Side-chain changes in a minibinder against a ferredoxin

The starting design was a 76-residue minibinder modelled against ferredoxin from Sandaracinus amylolyticus, with its second helix lying on a largely helical patch of the target. Every structure and binding outcome described here was computed, not measured.

Target sequence: MDSRVLTLCFVVLCACGGAPHRDLDDTFARIQVEEARIEHAATARDAHEECVMRAGACDEICDATSALCELARESEDRDALARCERAEARCRACGAEPACEEPPS

Starting design: MTKEEVKEEFKEIKELLNDITMYLIDLVKELAKKEGSKGAKKEANKIAFKIASGDIKMTGQLDYLEEKILKELEKQ

Predicted structure:
């Protein structure tokens, strides 16, 4: 039995076992960053009366939602996908805000 | 640098950011008004929303950084 072959196989297995894949803890840490973006933008929306700033806050909410949901779908984790669904609901609720159009005369 | 000095510096940065934001929004709306088409006005609104969104994102990042610095100063 050749121990050099066994050693080489062990090294290769260790390298493969350390393959670069996103673990779930890193995924949820990144989701939490996007959730903080959503909360910050929601707070800013509520603090602003100017339509353009309120619409911009909704755009930020939906941008963060898109990033969050990309992470969730890549993970295929049920809890991550549930967070995506909740974030999407918040983005859709922002879409109910009045448009920043000049009123018709 | 004191906590009050940190808060004042961040306040000045956020005020400058907002001044630039509002200037760019007004500029985009003025350019669309001069062109006059409904297509130009719709595009200007989309750009204005992105400008405002950027302000909100950067303000959130500034608030986070300010909080971290203030907490570090409390340890001294």
């Amino acid at each position: 039995m050749d121990s050099r072959v066994l050693t080489l196989c062990f090294v290769v297995l260790c390298a493969c076992g350390g393959a670069p894949h996103r673990d779930l803890d890193d995924t949820f840490a990144r989701i939490q960053v996007e959730e903080a973006r959503i909360e910050h933008a929601a707070t800013a929306r509520d603090a602003h009366e100017e339509c353009v700033m309120r619409a911009g806050a909704c755009d930020e909410i939906c941008d963060a939602t898109s990033a969050l949901c990309e992470l969730a779908r890549e993970s295929e984790d049920r809890d991550a996908l549930a967070r995506c669904e909740r974030a999407e609901a918040r983005c859709r609720a922002c879409g109910a805000e009045p448009a920043c159009e000049e009123p018709p005369s | 640098m004191t906590k009050e000095e940190v808060k004042e510096e961040f306040k000045e940065i956020k005020e400058l950011l907002n001044d630039i934001t509002m200037y760019l929004i007004d500029l985009v709306k003025e350019l669309a008004k001069k062109e006059g088409s409904k297509g130009a006005k719709k595009e200007a609104n989309k750009i204005a929303f992105k400008i405002a969104s950027g302000d909100i994102k950067m303000t959130g990042q500034l608030d986070y950084l300010e909080e971290k610095i203030l907490k570090e100063l409390e340890k001294q």

Binder I25, from the first helix, joined F49 and A52 around target V52. Binder I56 lay among target A41, A44, M53, A57 and E60, and binder K50 formed salt bridges with target D59 and D63. Each mutant was made from the baseline, the best design up to that point, and compared with it.

The first mutant, I56W+G60T+D63H, replaced that isoleucine and two second-helix residues that grazed target H40. Predicted affinity fell sharply, and no reliable pose emerged. Tryptophan may have been too large for the alanine-lined site, but the three changes could not be separated.

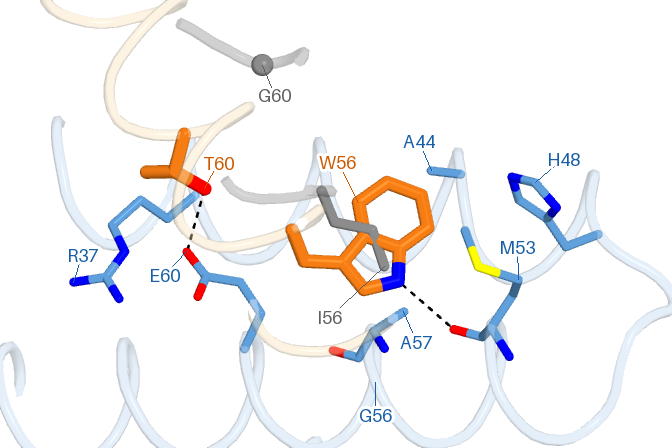
I56W and G60T near target A44, M53, A57 and E60, with old side chains gray, new ones orange and target residues blue. The close-ups each come from a single predicted structure, whose polar contacts are dashed; the text counts only contacts that most of the models share.

In M22Q+K41R+S53G, binder M22 had brushed target E50 and M53, and binder K41 target E102. Binder S53 had rested on target G56 and D59, hydrogen-bonding to the backbone of E60. Predicted affinity rose, and this mutant became the baseline. Neither Q22 nor R41 held a steady contact, and G53 only skimmed target G56 and E60. Losing a side chain may have let the helices sit closer, although this mutant alone could not assign the credit.

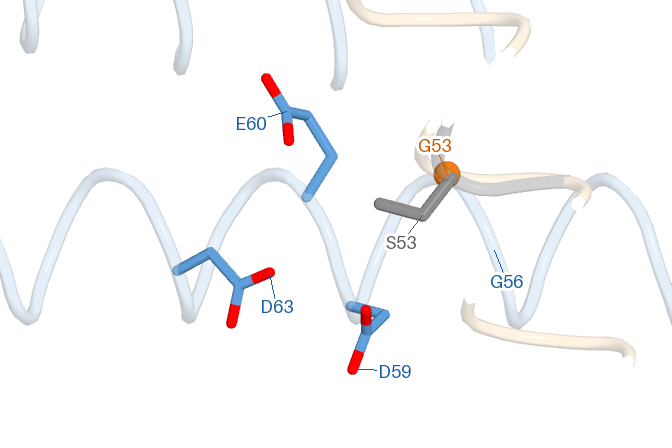
S53G with target G56, D59, E60 and D63.

G60I put a branched hydrophobic side chain where the binder's glycine had lightly touched target H40. There was a large fall in predicted affinity, with no dependable pose. The backbone probably passed too near the target to leave room for isoleucine.

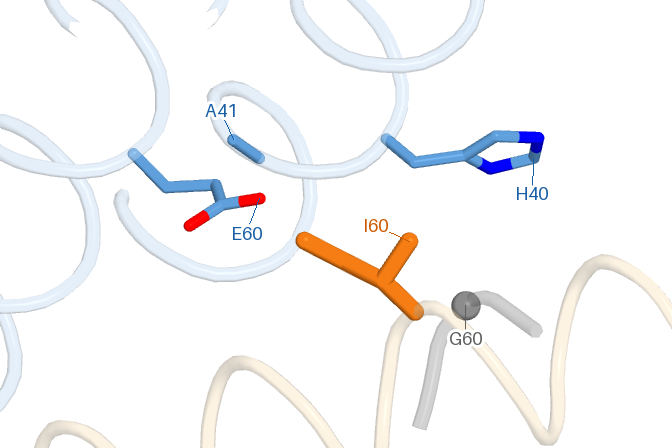
G60I with target H40, A41 and E60.

A52M lengthened a second-helix residue that sat against target M53. Predicted affinity dropped steeply. The binder adopted another pose, with its M52 on target H40, suggesting that methionine did not fit the space alanine had occupied.

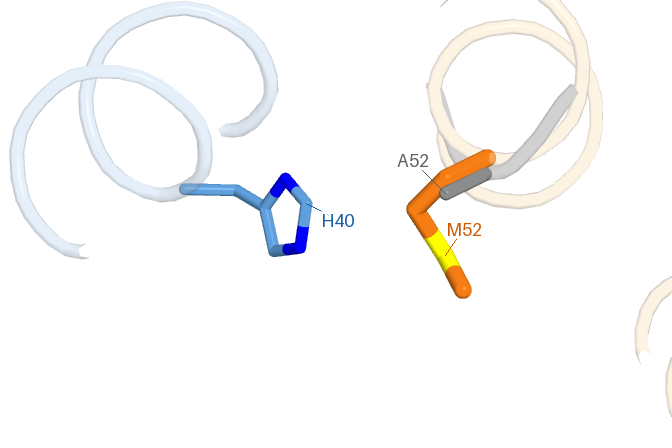
A52M with target H40.

N45T+A48K+K50F altered three second-helix residues. N45 had grazed target C100 and P104, A48 had grazed target V52, and K50 had paired with target D59 and D63. Predicted affinity fell far below the baseline, and the complex could not be modelled with confidence. Phenylalanine cannot form salt bridges, a plausible cost, though either accompanying change could also have contributed.

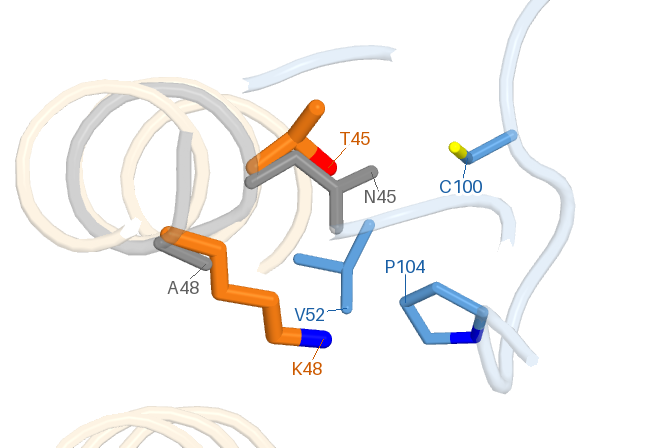
N45T and A48K with target V52, C100 and P104.

I25S exchanged the first-helix isoleucine lying on target V52 for a small polar residue. The result was a steep fall in predicted affinity and no settled pose. Serine presumably left the valine poorly covered, and may also have loosened the packing between the binder's helices.

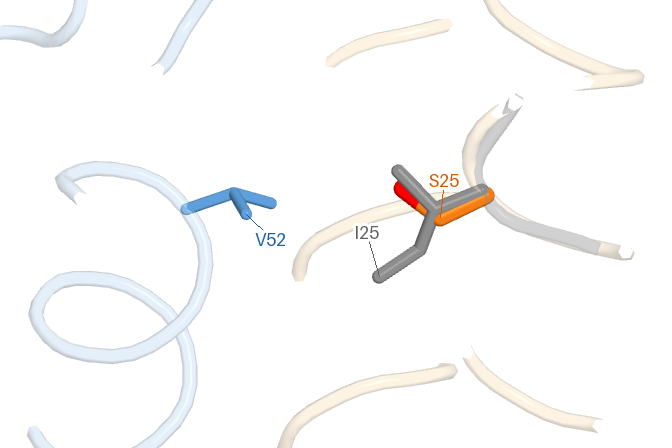
I25S with target V52.

K50L+I56L+G60Y changed the salt-bridging lysine, the glycine near target H40, and binder I56. In the baseline, this isoleucine contacted target A41, A44, M53 and A57 and made a backbone hydrogen bond with target H40. Predicted affinity again fell heavily, leaving no trustworthy pose. Lost charge pairing, altered branching at position 56 and bulk at position 60 were all possible causes.

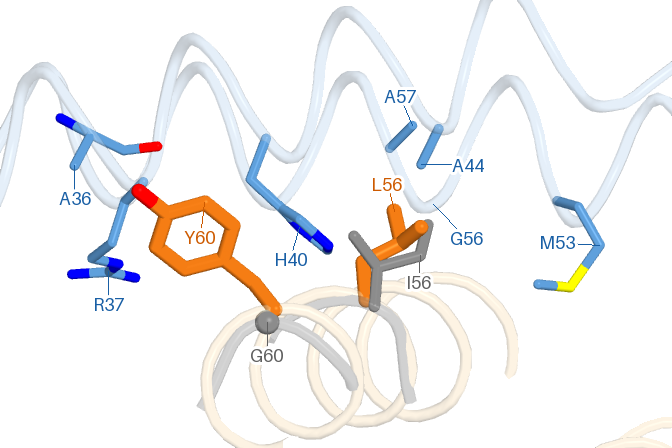
I56L and G60Y with target R37, H40, A44, M53 and A57.

K29G+G53E+I56V removed a first-helix side chain resting on target P104, added an acid where glycine had skimmed target G56 and E60, and shortened I56 in its hydrophobic site. A large drop in predicted affinity followed, without a credible pose. Glutamate would have faced the target's acidic D59, E60 and D63, so repulsion was plausible, but the effects of the other changes remained unresolved.

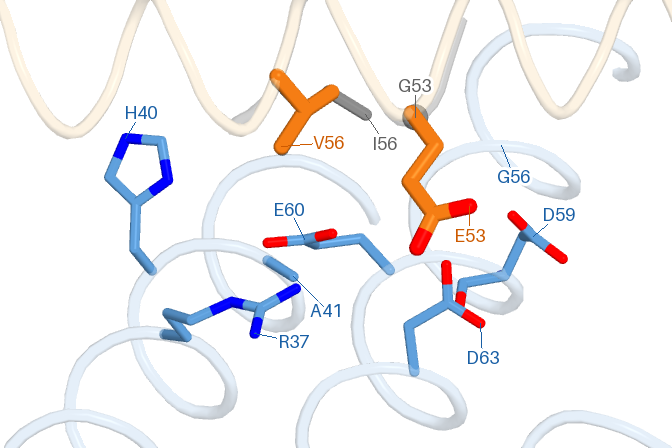
I56V and G53E with target H40, A41, D59, E60 and D63.

A52F placed an aromatic ring at the binder position touching target M53. Predicted affinity fell markedly. As with methionine, the pose shifted and the new side chain met target H40, which reinforced the inference that space here was limited.

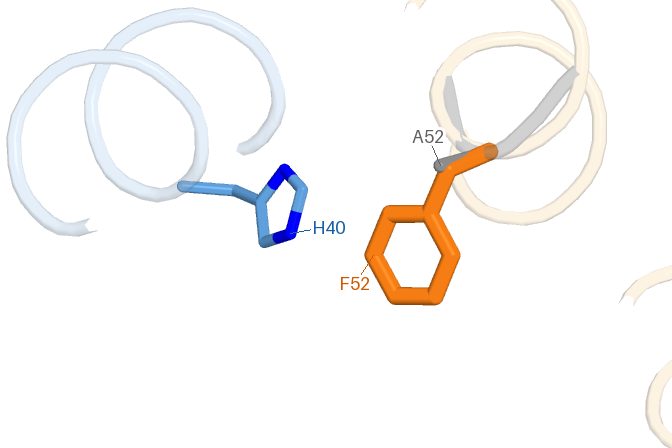
A52F with target H40.

I25V+A48K+G60P changed the binder isoleucine lying on target V52, the alanine at that valine's edge, and the glycine beside target H40. Predicted affinity was much lower, and no pose was convincing. Proline tends to disrupt helices, while valine and lysine could have disturbed the packing around target V52. None could be singled out.

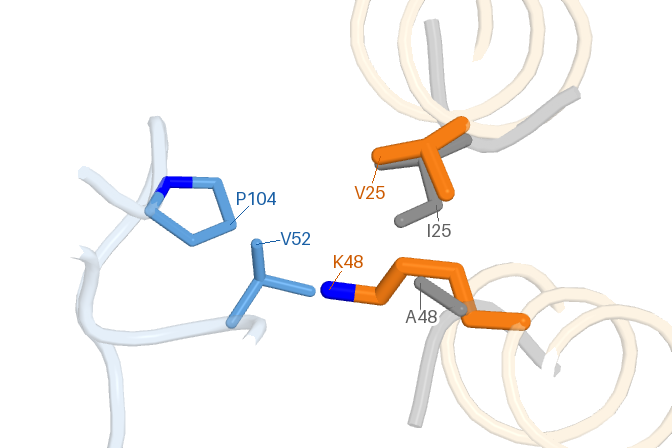
A48K and I25V with target V52 and P104.

G53S restored the original serine where the binder's glycine had just reached target G56 and E60. Predicted affinity fell, though less than in the preceding mutant. Serine lay against target G56 and D59 and hydrogen-bonded to D59. Elsewhere, binder I56 gained contact with target E60, while binder K29 left target P104. The added contacts did not explain the fall, but this single reversal indicated that glycine had contributed to the earlier gain, perhaps by allowing a better overall fit.

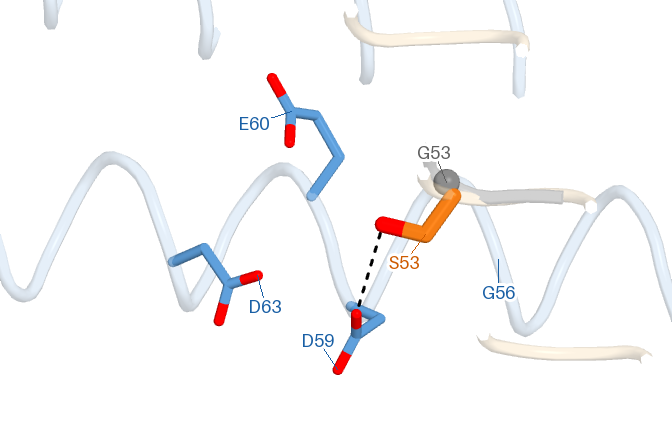
G53S with target G56, D59, E60 and D63.

T59L replaced a second-helix threonine that leaned on target H40. Predicted affinity dropped substantially. The binder moved to a different pose in which leucine had no consistent partner, so a compact, partly polar residue seemed better suited to the histidine.

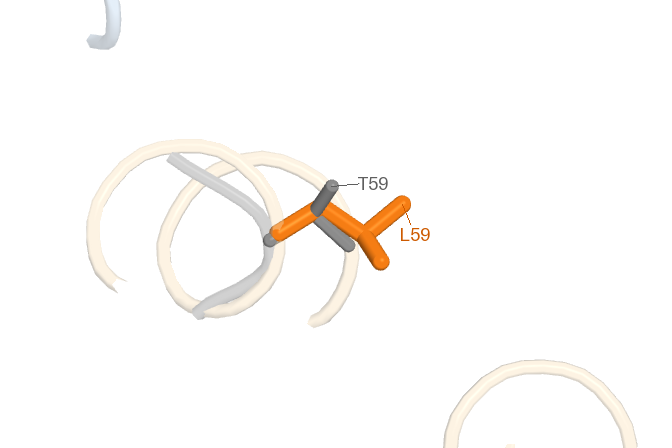
Close-up of the binder change T59L.

I56M changed only the isoleucine nestled among target A41, A44, M53 and A57. Predicted affinity fell sharply. In the resulting new pose, methionine touched target A36, R37 and H40 instead. Hydrophobicity alone was apparently insufficient, and the site probably favored isoleucine's compact, branched shape.

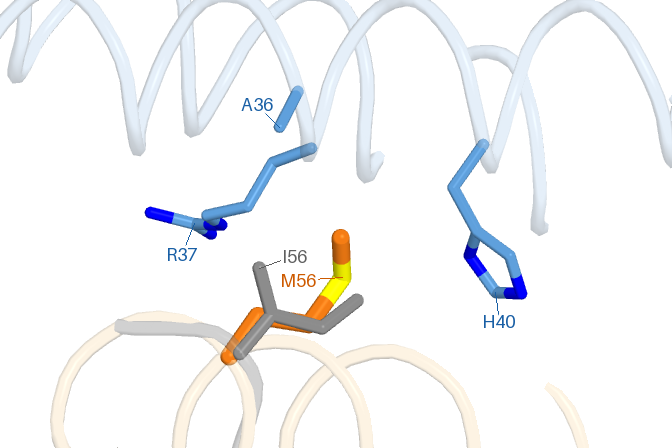
I56M with target A36, R37 and H40.

A52D introduced a negative charge at the binder alanine resting on target M53. The fall in predicted affinity was large, and no clear pose was found. Aspartate, like methionine and phenylalanine, is bigger than alanine, and burying its charge against a nonpolar surface probably added to the cost.

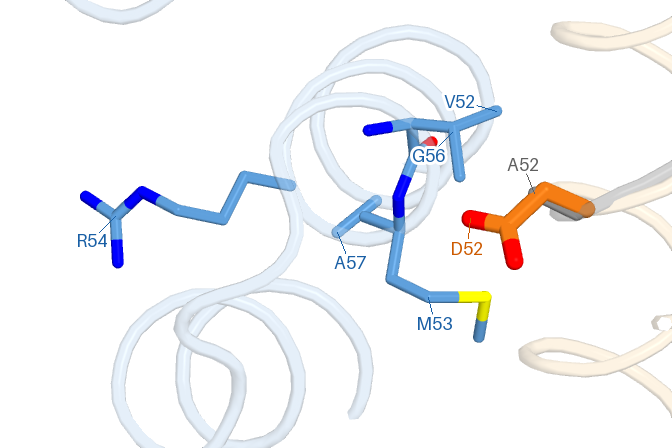
A52D with target V52, M53, G56 and A57.

K29Y substituted an aromatic residue for the first-helix lysine touching target P104. Predicted affinity rose, and the change was carried into the new baseline. Tyrosine lay on target V52, where its ring probably extended the hydrophobic cover supplied by binder I25 and F49.

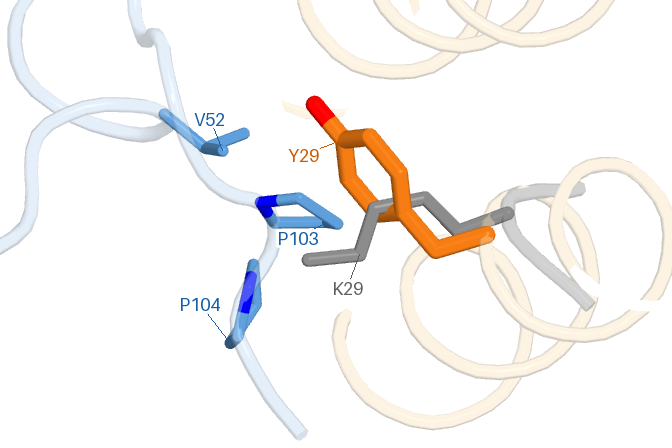
K29Y with target V52, P103 and P104.

Y29W enlarged that ring on target V52. Predicted affinity declined steeply. Tryptophan contacted the target's loop residues E102 and P103 instead, and binder R41 lost a contact it had by then made with target E102. The larger ring seemed unable to take tyrosine's place and may have disturbed the neighboring loop.

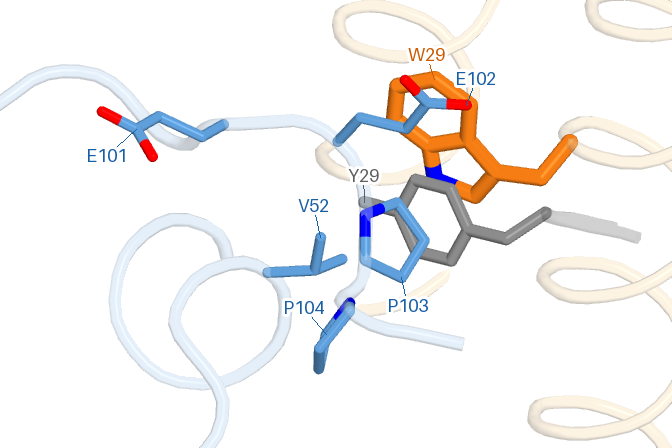
Y29W with target V52, E101, E102, P103 and P104.

The best design overall was M22Q+K29Y+K41R+S53G, with a confidently modelled interface and a predicted affinity far above that of the start.

Final design: MTKEEVKEEFKEIKELLNDITQYLIDLVYELAKKEGSKGARKEANKIAFKIAGGDIKMTGQLDYLEEKILKELEKQ

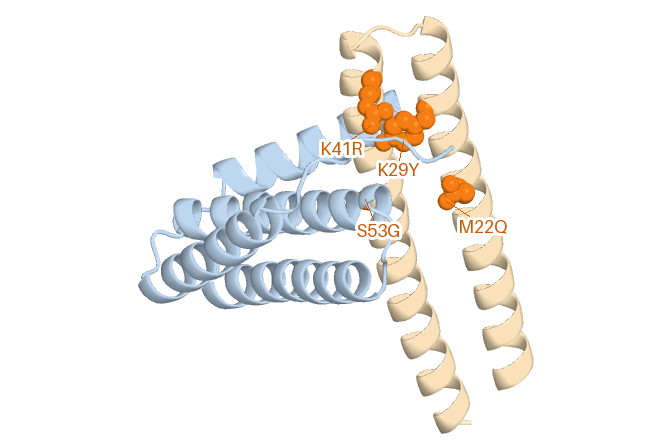
The whole final complex, with the target pale blue, the binder pale orange and side chains differing from the start as orange spheres.

Taken together, the predictions favored hydrophobic cover of target V52 by binder I25, Y29, F49 and A52, and an isoleucine at binder position 56 among target A41, A44, M53 and A57. They favored little bulk where the second helix approached the target: alanine at 52, glycine at 53 and 60, and threonine over leucine at 59. In the final model, binder K50 paired with target D59 and D63, while binder R41 and N45 hydrogen-bonded to the backbone of target E101 and C100, respectively. Those polar contacts appeared worth keeping, although none was tested alone, and neither was binder F49. The predictions argued against serine at binder position 25, tryptophan at 29, larger or charged residues at 52, serine at 53, methionine at 56 and isoleucine at 60.